Mutational analysis of an antibody Fv modelled against a bacterial Hsp20 protein

The target was a bacterial protein of the Hsp20/alpha crystallin family of small heat shock proteins, or possibly one domain of it.

Target sequence: MHPETIAEIEREIARLRRRHAALMREWPDARELVARWAAEATGLCWFVPLEDVVESDIDVEITSEVLVVRAERTWPEPAVLVGILPVPRGFDPEHAVIRFTRETLEVRVRRIHPGTT

The starting binder was an antibody Fv, numbered sequentially along each chain.

Starting sequences: VH: EVQLVESGGGVVQPGRSLRLSCAASGFDLGKRSMHWVRQAPGKGLEWVAVIRDNFDKAYYADSVKGRFTISRDNSKSTLYLQMNNLRAEDTAVYYCARQRPPPNPRNLFNYGALDYWGQGTLVTVSS VL: QSVLTQPPSVSAAPGQKVTISCSGSSSNIEYGSVSWYQQLPGTAPKLLIYDDSKRPSGIPDRFSGSKSGTSATLGITGLQTGDEADYYCGTGGLFPIQRVFGGGTKLTVL

The site comprised an acidic stretch of the target from E55 to E61, adjoining strands and loops, and a helical face around L23 and E26. Initially, the heavy chain met the acidic stretch and the loop around target E94, while the light chain chiefly covered the helical face. All structures and outcomes below were computed by prediction, and binding was never measured. Each design was compared with its parent, the best design up to that point.

(1) Heavy F55L+K57L+Y111W was a clear loser for predicted binding, falling far below the parent. Heavy F55 had rested on target E55 and S56, heavy K57 had formed a salt bridge with target D57, and heavy Y111 had packed against and hydrogen-bonded to target E61. No reliable pose emerged. Removing a positive charge from beside an acidic surface was plausibly costly, but the mutations could not be separated.

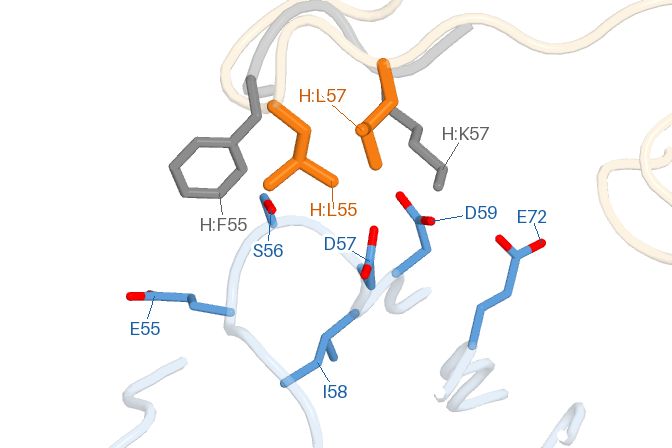
Heavy K57L and F55L, laid onto the parent's pose near target E55, S56 and D57, with old side chains gray, new ones orange and target residues blue. The close-ups each come from a single predicted structure, whose polar contacts are dashed; only those that persist from model to model count as bonds in the text.

(2) Predicted binding strength for heavy R106W+L108K with light P96Y seemed about level with the parent's. Heavy W106 exchanged a salt bridge with target E55 for packing on E55, I58, I98 and L105 and a hydrogen bond to the I98 backbone. Heavy K108 and light Y96 only grazed the target. Other contacts shifted, including loss of the bond from heavy Y59 to target D59, so gains and losses may have cancelled.

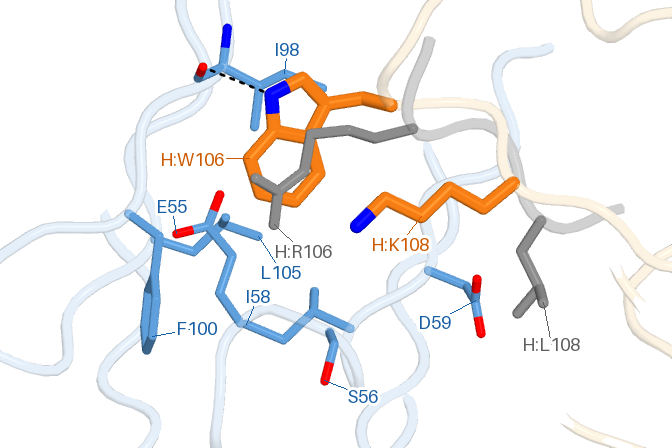
Heavy R106W and L108K beside target E55, I58, D59, I98 and L105.

(3) With heavy N104R+L108E+F109L, predicted affinity was lowered. Heavy N104 had hydrogen-bonded to the backbone of target A96, whereas heavy L108 and F109 had made only glancing contact near target E61. The variant could not be placed with certainty. Arginine may have been too long to preserve the backbone bond, or the added glutamate may have been repelled by the acidic strand.

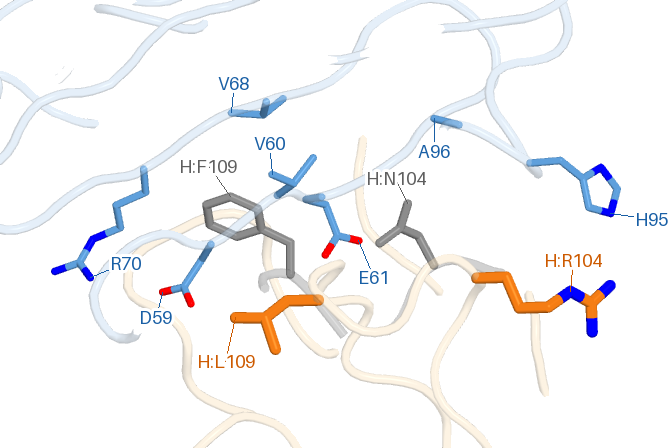
Heavy N104R and F109L with target V60, E61, R70 and A96.

(4) Introducing heavy F55V+F109E with light L94E gave a steep decline in predicted binding. The model offered no dependable complex to compare with the parent, in which heavy F55 covered target E55 and S56, heavy F109 brushed target E61 and R70, and light L94 lay against target V68. Reduced hydrophobic packing and extra negative charge near an acidic site were both possible causes.

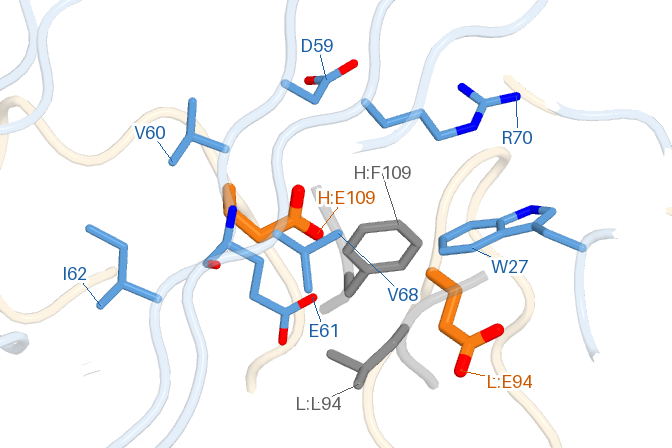
Heavy F109E and light L94E, laid onto the parent's pose near target E61, V68 and R70.

(5) Heavy Y59N+P103L with light F95M counted as a loser for predicted binding. In the parent, heavy Y59 hydrogen-bonded to target D59, heavy P103 leaned on target E94, and light F95 packed against target W27. The new pose was too uncertain to interpret. In principle, the mutations shortened a hydrogen-bond donor, loosened a proline-rich loop and removed an aromatic pairing, any of which could have mattered.

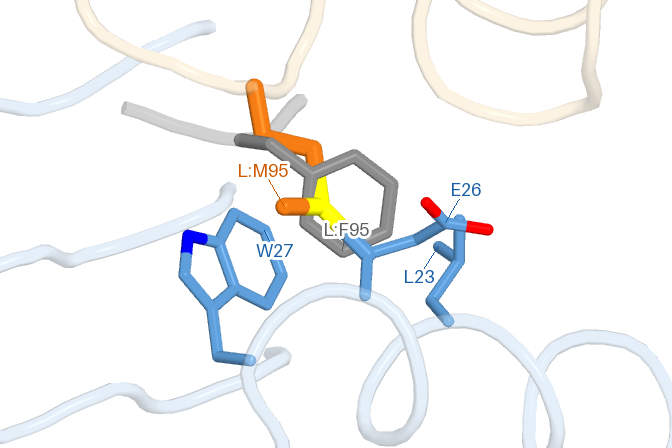
Light F95M beside target L23, E26 and W27.

(6) Modelled binding for heavy Y59T with light G93Y+F95W appeared far weaker than for the parent. Again, no trustworthy pose was found. Threonine probably could not span the distance from heavy position 59 to target D59, and tyrosine added bulk where light G93 had just skimmed target E61. Light position 95, previously against target W27, remained aromatic but grew larger.

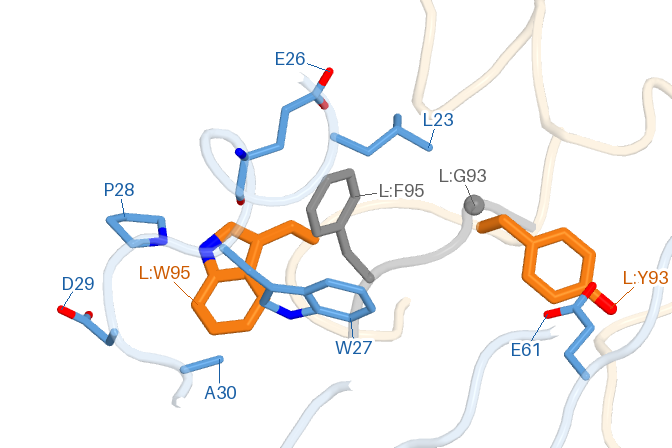
Light F95W and G93Y, laid onto the parent's pose near target L23, W27 and E61.

(7) With light F95W alone, predicted affinity was neither appreciably raised nor lowered. The tryptophan retained the contact with target W27 and extended to R70 and V82. The position evidently had room for a larger ring, although the extra contact brought no benefit. The loss in design 6 therefore probably required at least one of its other mutations.

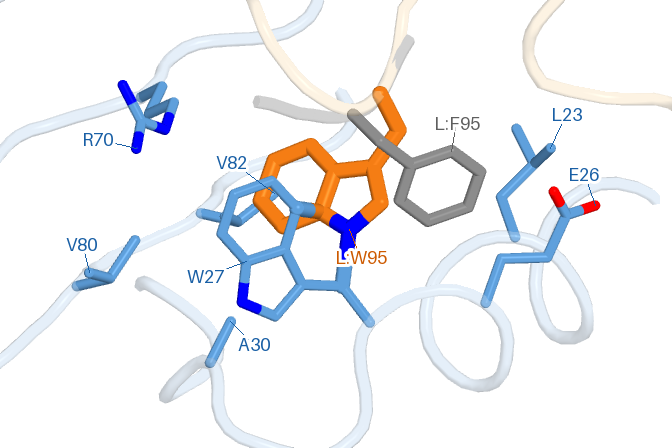
Light F95W among target W27, R70 and V82.

(8) Introducing heavy F55Y produced essentially no shift in predicted binding. The ring still lay on target E55 and S56, and the tyrosine now hydrogen-bonded to E55. Light Y31 also gained a bond to target H20. Such bonds, if exposed, may do little more than replace bonds to water.

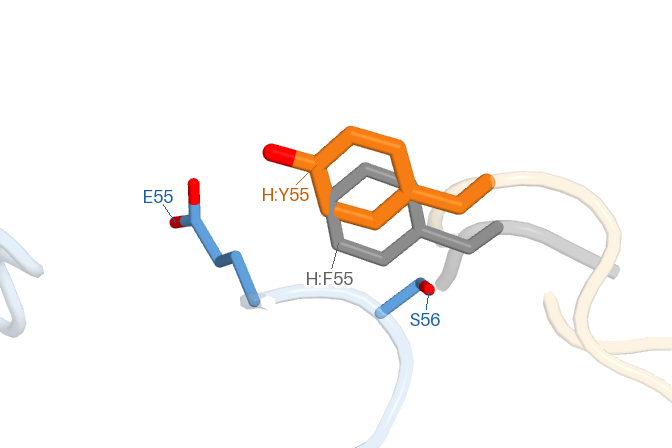
Heavy F55Y beside target E55 and S56.

(9) Heavy Y59F with light S27G+P96I was a marked loser for computed binding. It removed the hydroxyl groups of heavy Y59 and light S27, which had been hydrogen-bonded to target D59 and E26, respectively. Light P96 had lacked a stable contact but may have shaped its loop. Without a credible pose, the damage could not be apportioned, and the starting design remained the parent.

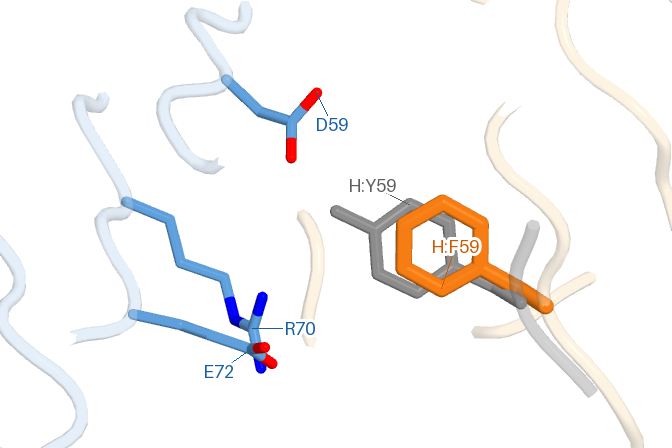
Heavy Y59F near target D59, R70 and E72.

(10) Predicted binding strength for light Y31F was higher than for the parent. The ring continued to pack on target H20, L23 and E65, while packing on R19 replaced the hydrogen bond to that residue. Its backbone gained a bond to target T63, although heavy Y111 lost its packing on target E61. Shedding the hydroxyl may have let the ring settle better against the helix. This mutation was carried forward.

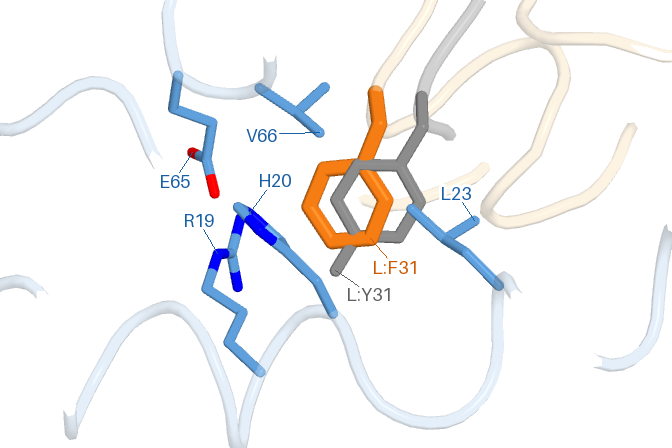
Light Y31F among target R19, H20, L23 and E65.

(11) With heavy L108P and light S27A+P96T, expected affinity fell. In the new parent, heavy L108 packed on target V60, I62 and I98, and light P96 on target W27, but their replacements made only marginal contact. Light A27 still touched target E26 without hydrogen-bonding to it, and heavy F109 lost its backbone bond to target V60. Added packing by heavy Y111 and light F95 apparently did not compensate.

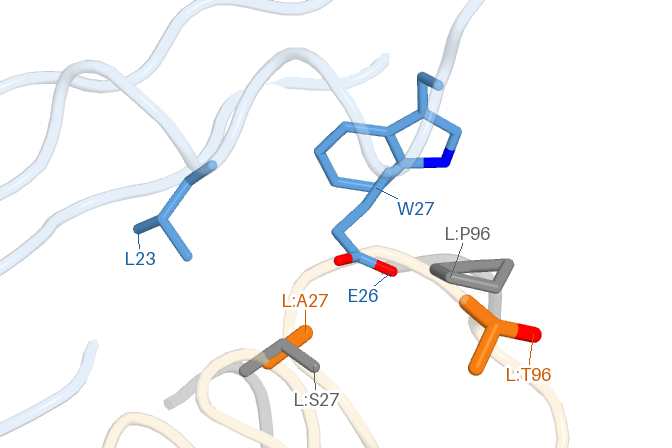
Light S27A and P96T near target L23, E26 and W27.

(12) Introducing light S27I brought a decline in predicted binding. Isoleucine packed on target E26 and W27 but could not hydrogen-bond to the E26 carboxylate, and heavy L108 lost its packing on target V60. As a single mutation, this suggested that a small hydroxyl suited the position better than hydrophobic bulk, consistent with the designs containing glycine or alanine there.

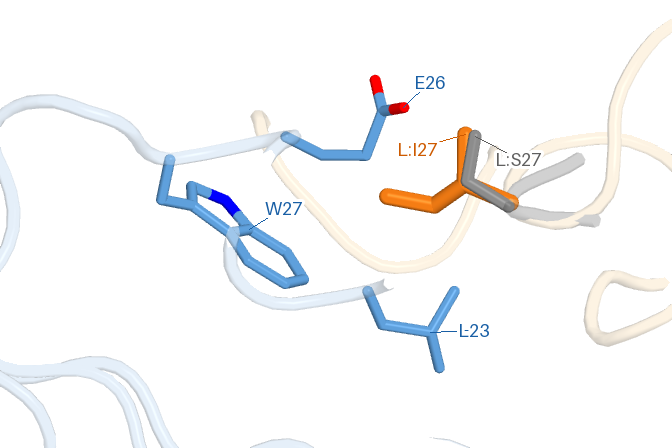
Light S27I beside target L23, E26 and W27.

(13) Heavy N107S+F109N with light G93E was a winner for predicted binding. Heavy N107 had scarcely reached target I98, whereas S107 packed on target I62 and hydrogen-bonded to its backbone. The backbone at heavy position 109 switched its bond from target V60 to E61, and light E93 made no persistent contact. Heavy N104 gained contacts with target I62 and E94, and heavy R106 with target I98, while heavy L108 stopped packing on target V60 and light F31 left target R19 and H20. The smaller side chains may have allowed CDR-H3 to reseat along the strand, though no mutation could be credited individually. All three were carried forward.

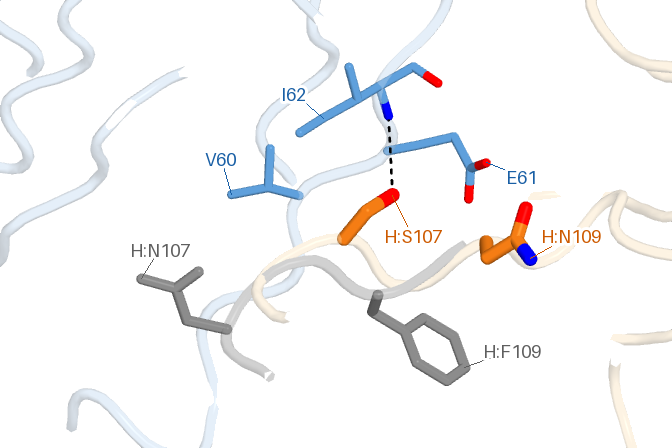
Heavy N107S and F109N beside target V60, E61 and I62, with the old binder laid onto the new pose.

(14) Modelled binding for heavy L108Y seemed weaker than for the parent. Tyrosine kept the backbone bond to target V60 and added packing on target D59, while heavy N110 gained contacts with target E61. However, heavy Y59, S107 and N109 lost their hydrogen bonds to target D59, I62 and E61, respectively. The larger ring probably displaced its neighbours.

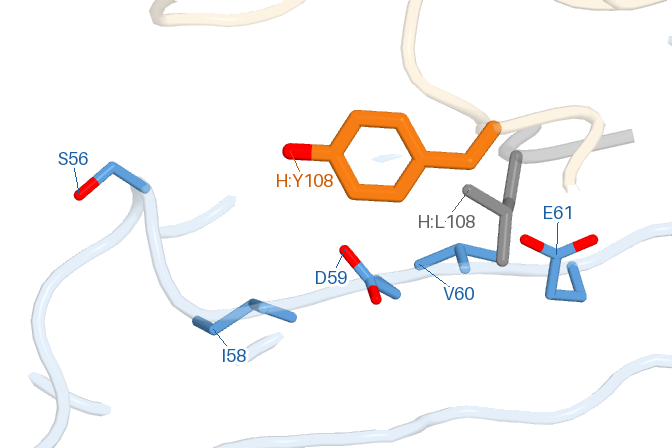
Heavy L108Y near target I58, D59, V60 and E61.

(15) With heavy Y111L, predicted affinity dropped sharply. Leucine still packed on target E61 and added a backbone hydrogen bond to it, so the local contacts did not explain the loss. Further away, heavy N104 and S107 lost their contacts with target I62, and N104 its bond to target E94, although light F31 regained contact with the helix. The tyrosine may have braced CDR-H3 in its binding conformation.

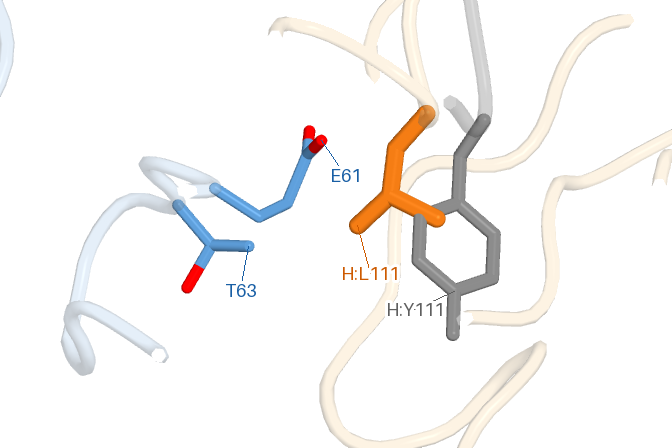
Heavy Y111L beside target E61 and T63.

The best design overall was design 13, combining heavy N107S+F109N with light Y31F+G93E. It had a confidently modelled interface and was predicted to bind far better than the starting Fv.

Final sequences: VH: EVQLVESGGGVVQPGRSLRLSCAASGFDLGKRSMHWVRQAPGKGLEWVAVIRDNFDKAYYADSVKGRFTISRDNSKSTLYLQMNNLRAEDTAVYYCARQRPPPNPRSLNNYGALDYWGQGTLVTVSS VL: QSVLTQPPSVSAAPGQKVTISCSGSSSNIEFGSVSWYQQLPGTAPKLLIYDDSKRPSGIPDRFSGSKSGTSATLGITGLQTGDEADYYCGTGELFPIQRVFGGGTKLTVL

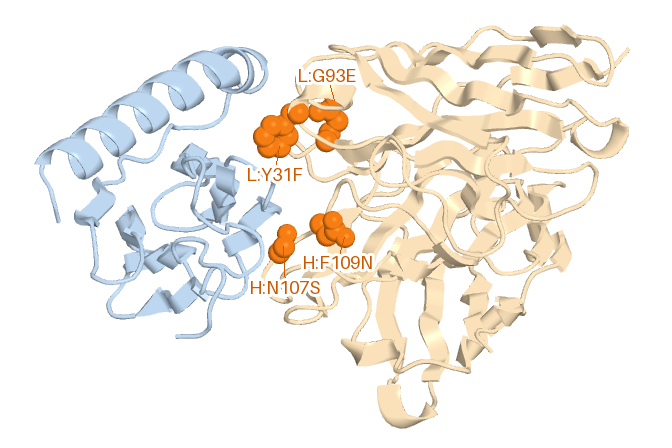
The final complex, with the target pale blue, the binder pale orange and side chains differing from the start shown as orange spheres.

The predictions favored a CDR-H3 that followed the target strand from V60 to I62 through hydrogen bonds largely involving backbone atoms. Small polar residues at heavy 107 and 109 suited this arrangement as a set, together with leucine at 108 and tyrosine at 111, while heavy N104 bonded to the backbone of target E94 and A96. The acidic stretch was met by positive charges at heavy R52 and K57, a hydroxyl at heavy Y59 and an aromatic ring at heavy 55, although only the last was tested in isolation.

On the light chain, the predictions favored serine at 27 for target E26 and phenylalanine at 31, which finally packed on target L23, T63, V66 and V68. Light L94 also covered target V68, and either phenylalanine or tryptophan at light 95 suited target W27. The clearest changes to avoid were hydrophobic bulk at light 27, a large ring at heavy 108 and a smaller aliphatic residue at heavy 111. Additional local contacts were not enough to improve predicted binding, particularly when CDR-H3 lost its hold on the strand.